# Tuning a nanobody against the heme-degrading monooxygenase HmoA

The target, HmoA from Pseudomonadota: MIATIWRFRVRPEMATEFARAYGPRGDWVHLFERAPGYAGTELLKLHGEPATWLTIDRWQSEAHYAHAKASLADEYAALDRRCEAYTYDETWLGLHTVID

The starting binder, a 119-residue nanobody: EVQLVESGGGLVQPGGSLRLSCAASGFNFSSRQMSWVRQAPGKGLEWVATITSREGSTDYVDSVKGRFTISRDNAKKSLYLQMNSLRAEDTAVYYCARLGFGGPDFHYRGQGTLVTVSS

Predicted starting complex, target first:
Amino acid sequence: MIATIWRFRVRPEMATEFARAYGPRGDWVHLFERAPGYAGTELLKLHGEPATWLTIDRWQSEAHYAHAKASLADEYAALDRRCEAYTYDETWLGLHTVID
Amino acid sequence: EVQLVESGGGLVQPGGSLRLSCAASGFNFSSRQMSWVRQAPGKGLEWVATITSREGSTDYVDSVKGRFTISRDNAKKSLYLQMNSLRAEDTAVYYCARLGFGGPDFHYRGQGTLVTVSS
Repeated sequence: MIATIWRFRVRPEMATEFARAYGPRGDWVHLFERAPGYAGTELLKLHGEPATWLTIDRWQSEAHYAHAKASLADEYAALDRRCEAYTYDETWLGLHTVID
Repeated sequence: EVQLVESGGGLVQPGGSLRLSCAASGFNFSSRQMSWVRQAPGKGLEWVATITSREGSTDYVDSVKGRFTISRDNAKKSLYLQMNSLRAEDTAVYYCARLGFGGPDFHYRGQGTLVTVSS
């Protein structure tokens, strides 16, 4: 199992919309769950930094993740464009191996 | 539409310097982590350097550390790579890339600029 982690800085006036779109029942989950091997998303809010949020997206393997990138690319780009208004910083924190 | 346009490549002698530029449009440049990647003749793409959008934190592949500097100007929507002490192995097409879909997303890169390091 692998995980990819994103850090976001969210515009205060868009926090509700961001949480809805990026949450475990949101638009990103609905997109990713269409690809084989998707294993869920966690949305985390950083204590003491109200604008800072993390997502942790899990995939069964790097191969599943690579196939999802290819098959979902256009829909990902469209959703990403719609979500640009919610954030003022988006930082990828890397691909991780989940340790049991 | 996301557009990235690289410039500043050329022919340079070993030990020389070049400064690459990338003009960005069609997205919120100041909110996005950006990278330089390169492709040497007959090789795959290699990540070179990354810069975060707000803190300006940088990271580099070991082979260019101390020689290359990535920088950005968010007001001009521009990304830069200062390349010093160039070596023959730095010969490649250099691409400006935006991160997306959980990493360097090569679908969001420009057409590249050729750097040739030769005597």

The site on HmoA has two parts: a strand running from Y88 to W92, and a helical region carrying Y65, K69, Y76 and the acidic D80 and E84. The nanobody's CDR1 and CDR2 loops meet the strand, while CDR3 reaches the helices. Residues are numbered sequentially along each chain, not by an antibody scheme.

All structures and outcomes here are computed, not measured in a lab. Each candidate is built on the best design so far, called the baseline, and mutations are always in the binder.

## L99→W + P104→Y

Q: In CDR3, L99 and P104 both rest against target W92. True or false: with L99→W + P104→Y, predicted binding falls below the baseline.

A: True, and by a long way. No reliable bound arrangement emerges. Two large rings may crowd the space around W92, though neither can be blamed alone.

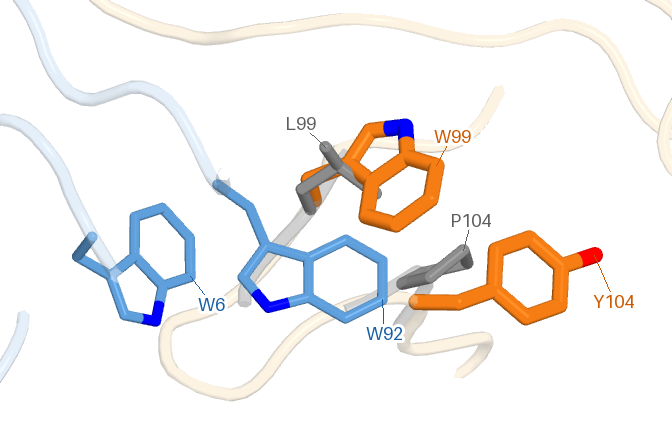
L99→W + P104→Y near target W6 and W92, with old side chains gray, new ones orange and target residues blue. The close-ups each come from a single predicted structure, whose polar contacts are dashed; the text counts only contacts that most of the models share.

## Q33→H + L99→F

Q: Q33 in CDR1 touches target T91 and hydrogen-bonds to the backbone of W92, the residue that binder L99 leans on. Is Q33→H + L99→F predicted to bind more tightly than the baseline?

A: No; predicted binding is far weaker, and the nanobody cannot be placed with confidence. Rigid rings may fit poorly where more flexible side chains meet the strand.

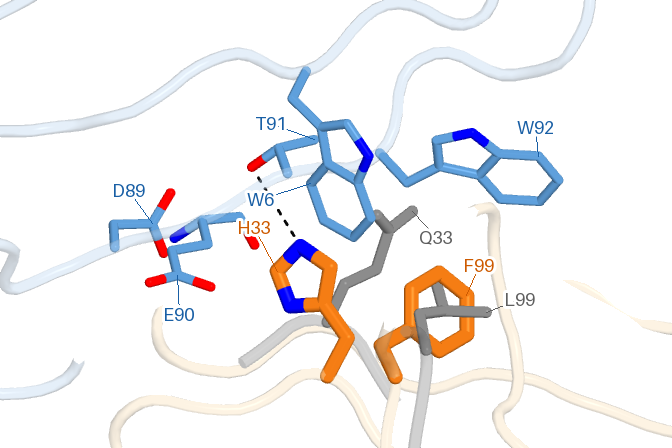
Q33→H + L99→F beside target W6 and D89 through W92.

## S53→A + R54→E

Q: In CDR2, S53 hydrogen-bonds to target D89, and R54 lies against target Y88 and D89. How does S53→A + R54→E compare with the baseline?

A: It is predicted to bind more tightly and becomes the baseline. A53 only grazes D89. E54 keeps arginine's packing, adds a backbone hydrogen bond to D89 and forms a salt bridge with target R9. That pairing plausibly outweighs repulsion from the nearby D89, although the two mutations are not tested separately.

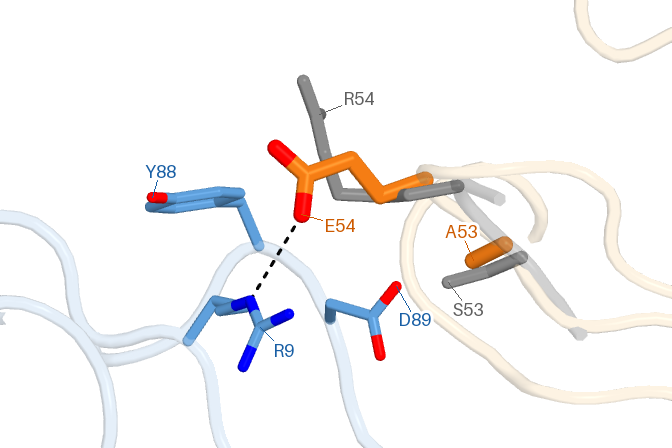
S53→A + R54→E with target R9, Y88 and D89.

## P104→Y

Q: P104 in CDR3 still contacts target W92. True or false: P104→Y alone weakens predicted binding.

A: False; it is expected to bind about as well, and the baseline stays. The tyrosine finds no lasting partner on HmoA, which suggests that proline's contact is dispensable.

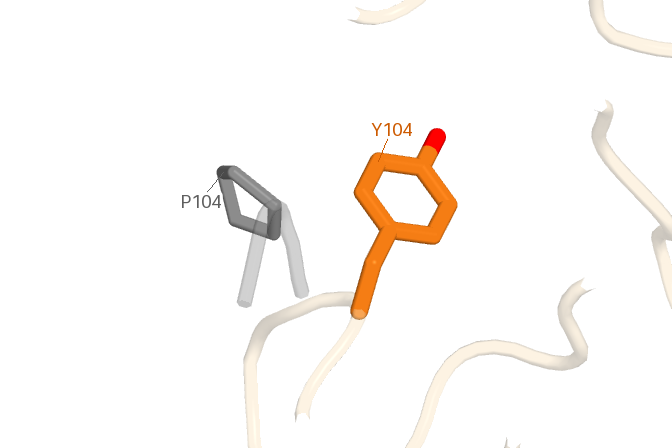
P104→Y, with the old binder laid onto the new pose and no target residue near enough to draw.

## Q33→S

Q: Binder Q33 touches target T91 and hydrogen-bonds to the backbones of E90 and W92. Does Q33→S tighten predicted binding?

A: No, it is computed to be far weaker, with no convincing complex. This single mutation shows that the position matters. Serine is polar too, but probably too short to replace glutamine along the strand.

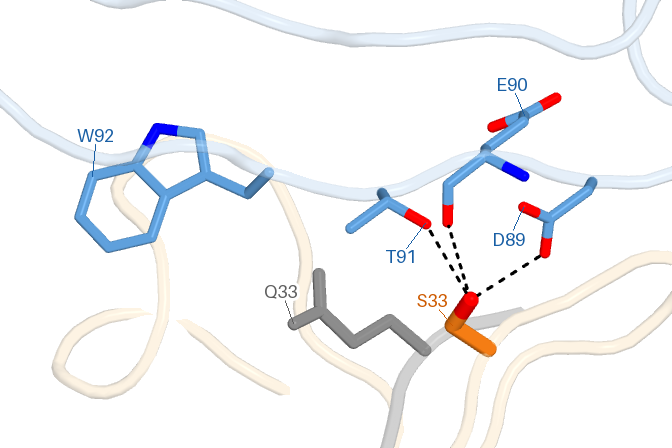
Q33→S beside target D89, E90, T91 and W92.

## F27→N + G102→D

Q: F27 in CDR1 brushes target E84, and G102 in CDR3 brushes target K69. How does F27→N + G102→D fare against the baseline?

A: Predicted binding is much weaker, and no dependable pose appears. Such light contacts do not explain the loss. Phenylalanine's bulk or glycine's flexibility may help shape the loops.

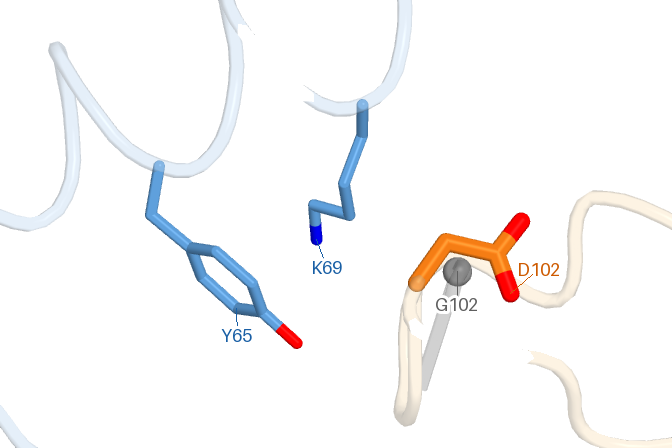
G102→D near target Y65 and K69.

## A53→G

Q: A53 in CDR2 makes only glancing contact with target D89. True or false: A53→G is predicted to bind less well than the baseline.

A: True, predicted binding weakens, even though G53 gains a backbone hydrogen bond to D89. Removing the methyl group may loosen the loop, costing more than the bond repays.

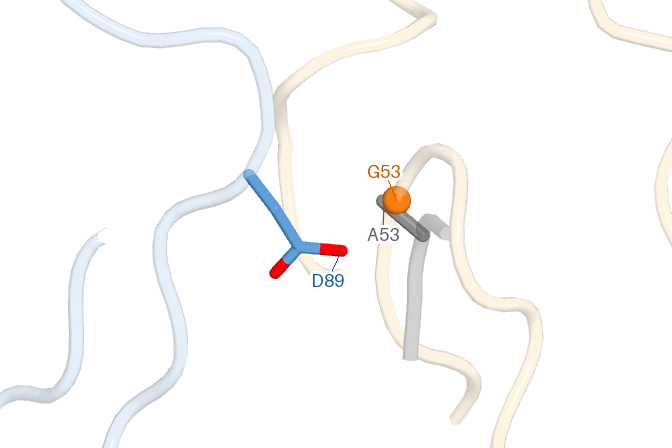
A53→G next to target D89.

## Q33→Y + F101→W

Q: Binder Q33 lies along target E90 to W92, while F101 in CDR3 nestles among target F32, Y65, A68, K69, L72 and Y76. Is Q33→Y + F101→W expected to bind more tightly?

A: No; modelled binding is far weaker, with no trustworthy placement. Tryptophan may overfill the pocket, but losing Q33 could be enough by itself.

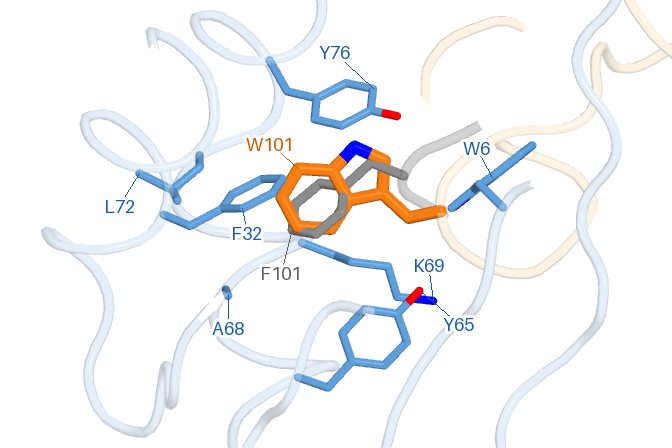
F101→W among target W6, F32, Y65, A68, K69, L72 and Y76.

## F27→K + G100→V

Q: Binder F27 skims target E84, and G100 in CDR3 just reaches target W6 and Y76. How does F27→K + G100→V compare with the baseline?

A: It is predicted to bind far more weakly. V100 presses against Y76, while K27 has no stable contact. Elsewhere, binder Q33 loses its backbone bond to target E90, binder N28 trades its backbone bond to E84 for another hydrogen bond, and binder R98 gains a salt bridge to E84. This suggests that CDR1 shifts, though either mutation could be responsible.

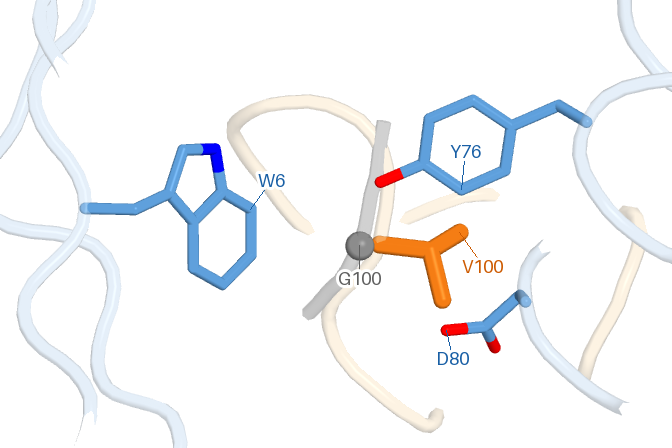
G100→V with target W6, Y76 and D80.

## N28→D + R32→T + A53→D

Q: In CDR1, N28 bonds through its backbone to target E84, and R32 forms salt bridges with target D80, E84 and E90. Binder A53 grazes target D89. True or false: N28→D + R32→T + A53→D lowers predicted affinity.

A: True, sharply, and no credible complex forms. Removing a positive charge and adding two negative ones probably sets up repulsion from this acidic surface.

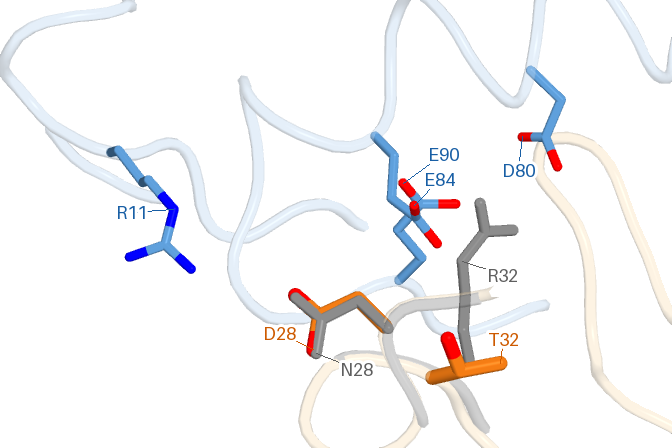
N28→D + R32→T laid onto the earlier design's pose, with target R11, D80, E84 and E90.

## P104→M + D105→W

Q: In CDR3, P104 sits against target W92 and D105 against target K69. Does P104→M + D105→W strengthen predicted binding?

A: No, it is computed to be weaker. M104 now touches K69, while W105 makes no consistent contact. Losing a negative charge beside that lysine is a plausible cause.

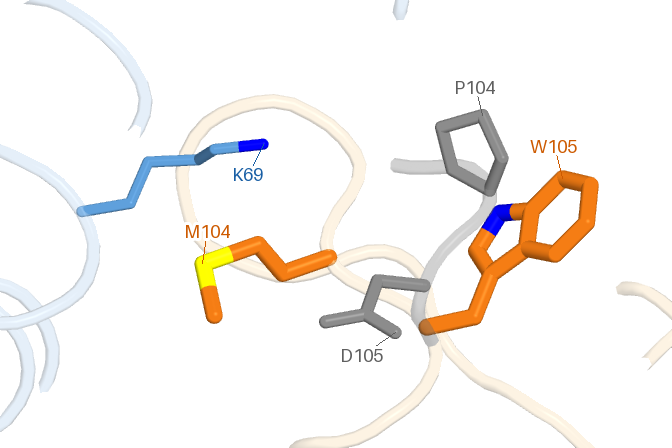
P104→M + D105→W near target K69, with the old binder laid onto the new pose.

## G100→F

Q: Binder G100 has no side chain and only faint contact with target W6 and Y76. How does G100→F compare with the baseline?

A: It is predicted to bind far more tightly and is carried forward. The ring spreads over target A73, Y76 and A77, probably covering a nonpolar patch of helix that glycine leaves bare. The gain comes even though binder P104 loses its contact with target W92.

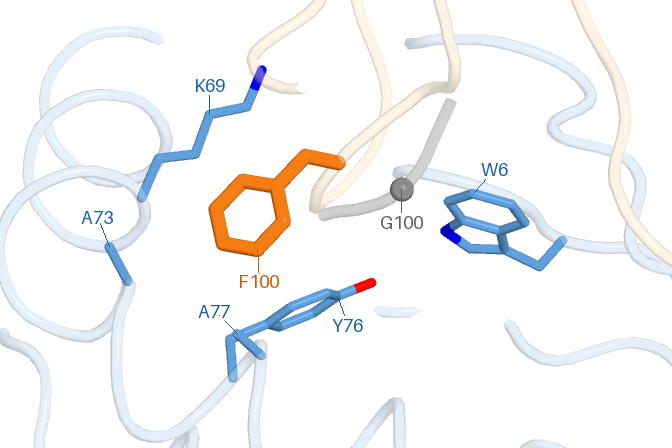
G100→F with target W6, K69, A73, Y76 and A77.

## P104→Y + H107→P

Q: In CDR3, P104 now just skims target K69, and H107 has no regular partner on HmoA. True or false: P104→Y + H107→P weakens predicted binding.

A: False; predicted binding is essentially unchanged, so the baseline stands. Y104 reaches target W92, binder T52 meets target T91, and P107 makes no lasting contact. The added contacts apparently bring little net benefit.

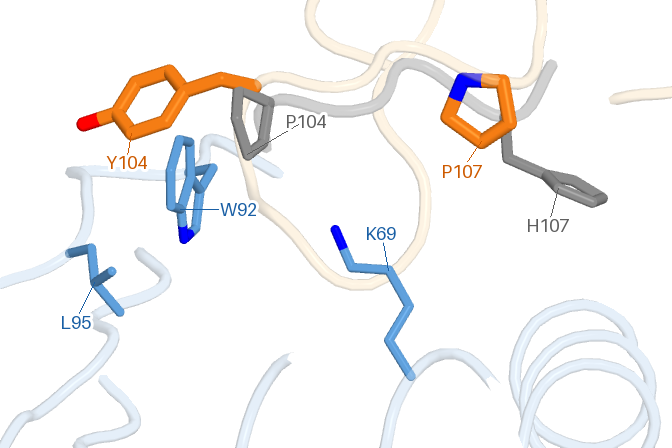
P104→Y + H107→P with target K69, W92 and L95.

## L99→I + P104→Y + H107→P

Q: Binder L99 leans on target W92, P104 skims target K69, and H107 remains unengaged. Is L99→I + P104→Y + H107→P predicted to bind more tightly?

A: Yes, modelled binding is tighter, and all three mutations join the baseline. I99 contacts both target W6 and W92, Y104 rests on W92, and P107 still has no partner. Binder G102 gains a backbone hydrogen bond to target Y65.

Only L99→I separates this candidate from the previous one, so it makes the difference in this setting. Isoleucine is the same size as leucine but branches nearer the backbone, which may suit the two tryptophans better.

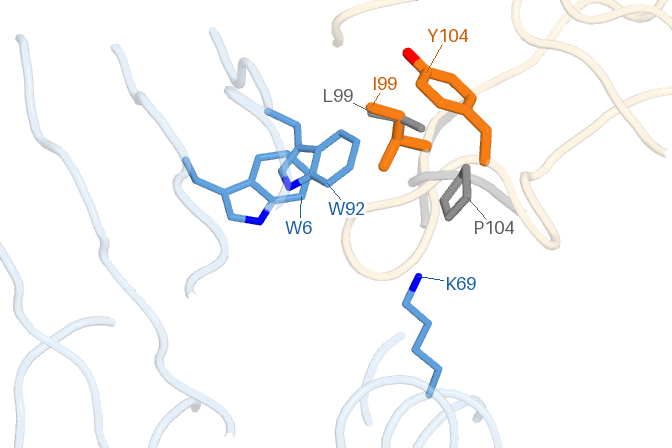
L99→I + P104→Y with target W6, K69 and W92.

## A53→G + F100→W

Q: Binder A53 now sits against target D89, and F100 covers target A73, Y76 and A77. How does A53→G + F100→W fare against the baseline?

A: It is expected to bind much more weakly. G53 hardly reaches D89, and W100 keeps A73 and Y76 but loses A77. Binder G102 loses a backbone bond to target K69, and new contacts from binder Q33 and E55 to target W92 and R7 do not compensate. The larger ring may displace CDR3, but A53→G is already unfavorable alone.

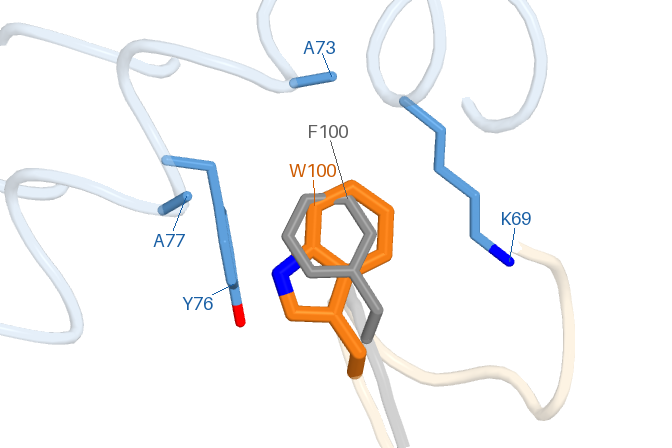
F100→W beside target K69, A73, Y76 and A77.

## R32→Y + Q33→V + D105→Y

Q: Binder R32 pairs with target D80, E84 and E90, Q33 follows the target strand, and D105 now forms a salt bridge with target K69. True or false: R32→Y + Q33→V + D105→Y reduces predicted affinity.

A: True, greatly, leaving no reliable pose. The replacements can supply neither the salt bridges nor glutamine's side-chain hydrogen bond, so several anchors probably fail together.

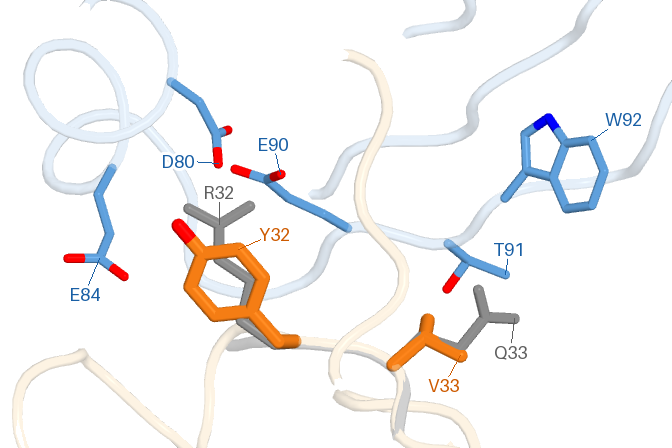
R32→Y + Q33→V laid onto the earlier design's pose, with target D80, E84 and E90 through W92.

## R32→K + A53→G + E54→R

Q: Binder R32 bridges target D80, E84 and E90, A53 touches target D89, and E54 pairs with target R9. Does R32→K + A53→G + E54→R tighten predicted binding?

A: No, it is computed to be weaker, and the baseline stays. K32 touches E84 but keeps a salt bridge only to E90, probably because lysine lacks arginine's broad, forked tip. G53 merely grazes D89. R54 retains its strand contacts but loses R9, while binder E55 gains a salt bridge to target R7. Any of the three mutations could contribute.

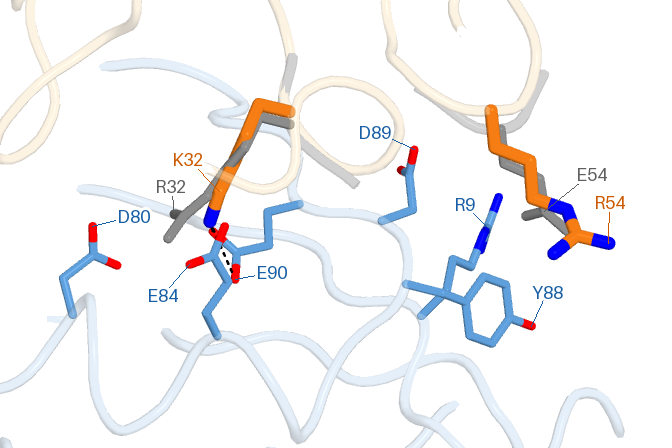
R32→K + E54→R with target R9, D80, E84, Y88, D89 and E90.

## S53→A + R54→E + L99→I + G100→F + P104→Y + H107→P

The best design carries these six mutations and is predicted to bind far better than the start, with a confidently modelled interface.

Its sequence: EVQLVESGGGLVQPGGSLRLSCAASGFNFSSRQMSWVRQAPGKGLEWVATITAEEGSTDYVDSVKGRFTISRDNAKKSLYLQMNSLRAEDTAVYYCARIFFGGYDFPYRGQGTLVTVSS

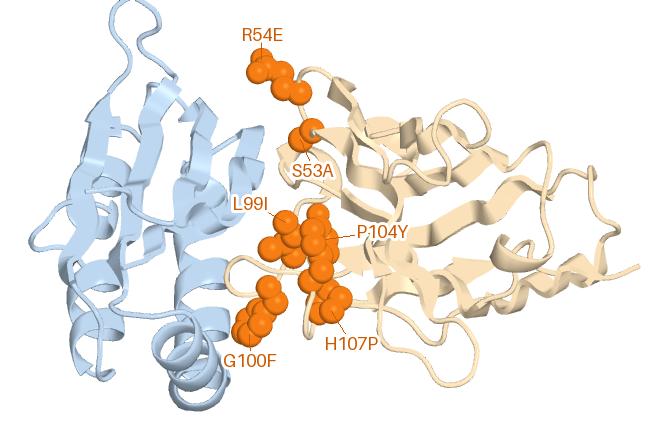
The final complex, with HmoA pale blue, the nanobody pale orange and side chains that differ from the start as orange spheres.

## What HmoA wants from a binder

Along the strand and its neighboring charges, the predictions favor polar partners. Binder R32 and R98 meet the acidic patch around target D80, while binder S31 and Q33 hydrogen-bond to the strand's backbone. In CDR2, they favor alanine at 53 together with glutamate at 54, facing target R9.

In CDR3, they favor well-fitted hydrophobic side chains: isoleucine at 99 against target W6 and W92, phenylalanine at 100 over target A73, Y76 and A77, and phenylalanine at 101 in the helical pocket. Binder G102 and D105 engage target K69, while 104 accepts proline or tyrosine.

The clearest things to avoid are shortening Q33 to serine and putting glycine at 53. Replacing F27, R32, G102 or D105, or placing tryptophan at 99, 100 or 101, also accompanies weaker predicted binding, though that evidence comes only from combined mutations.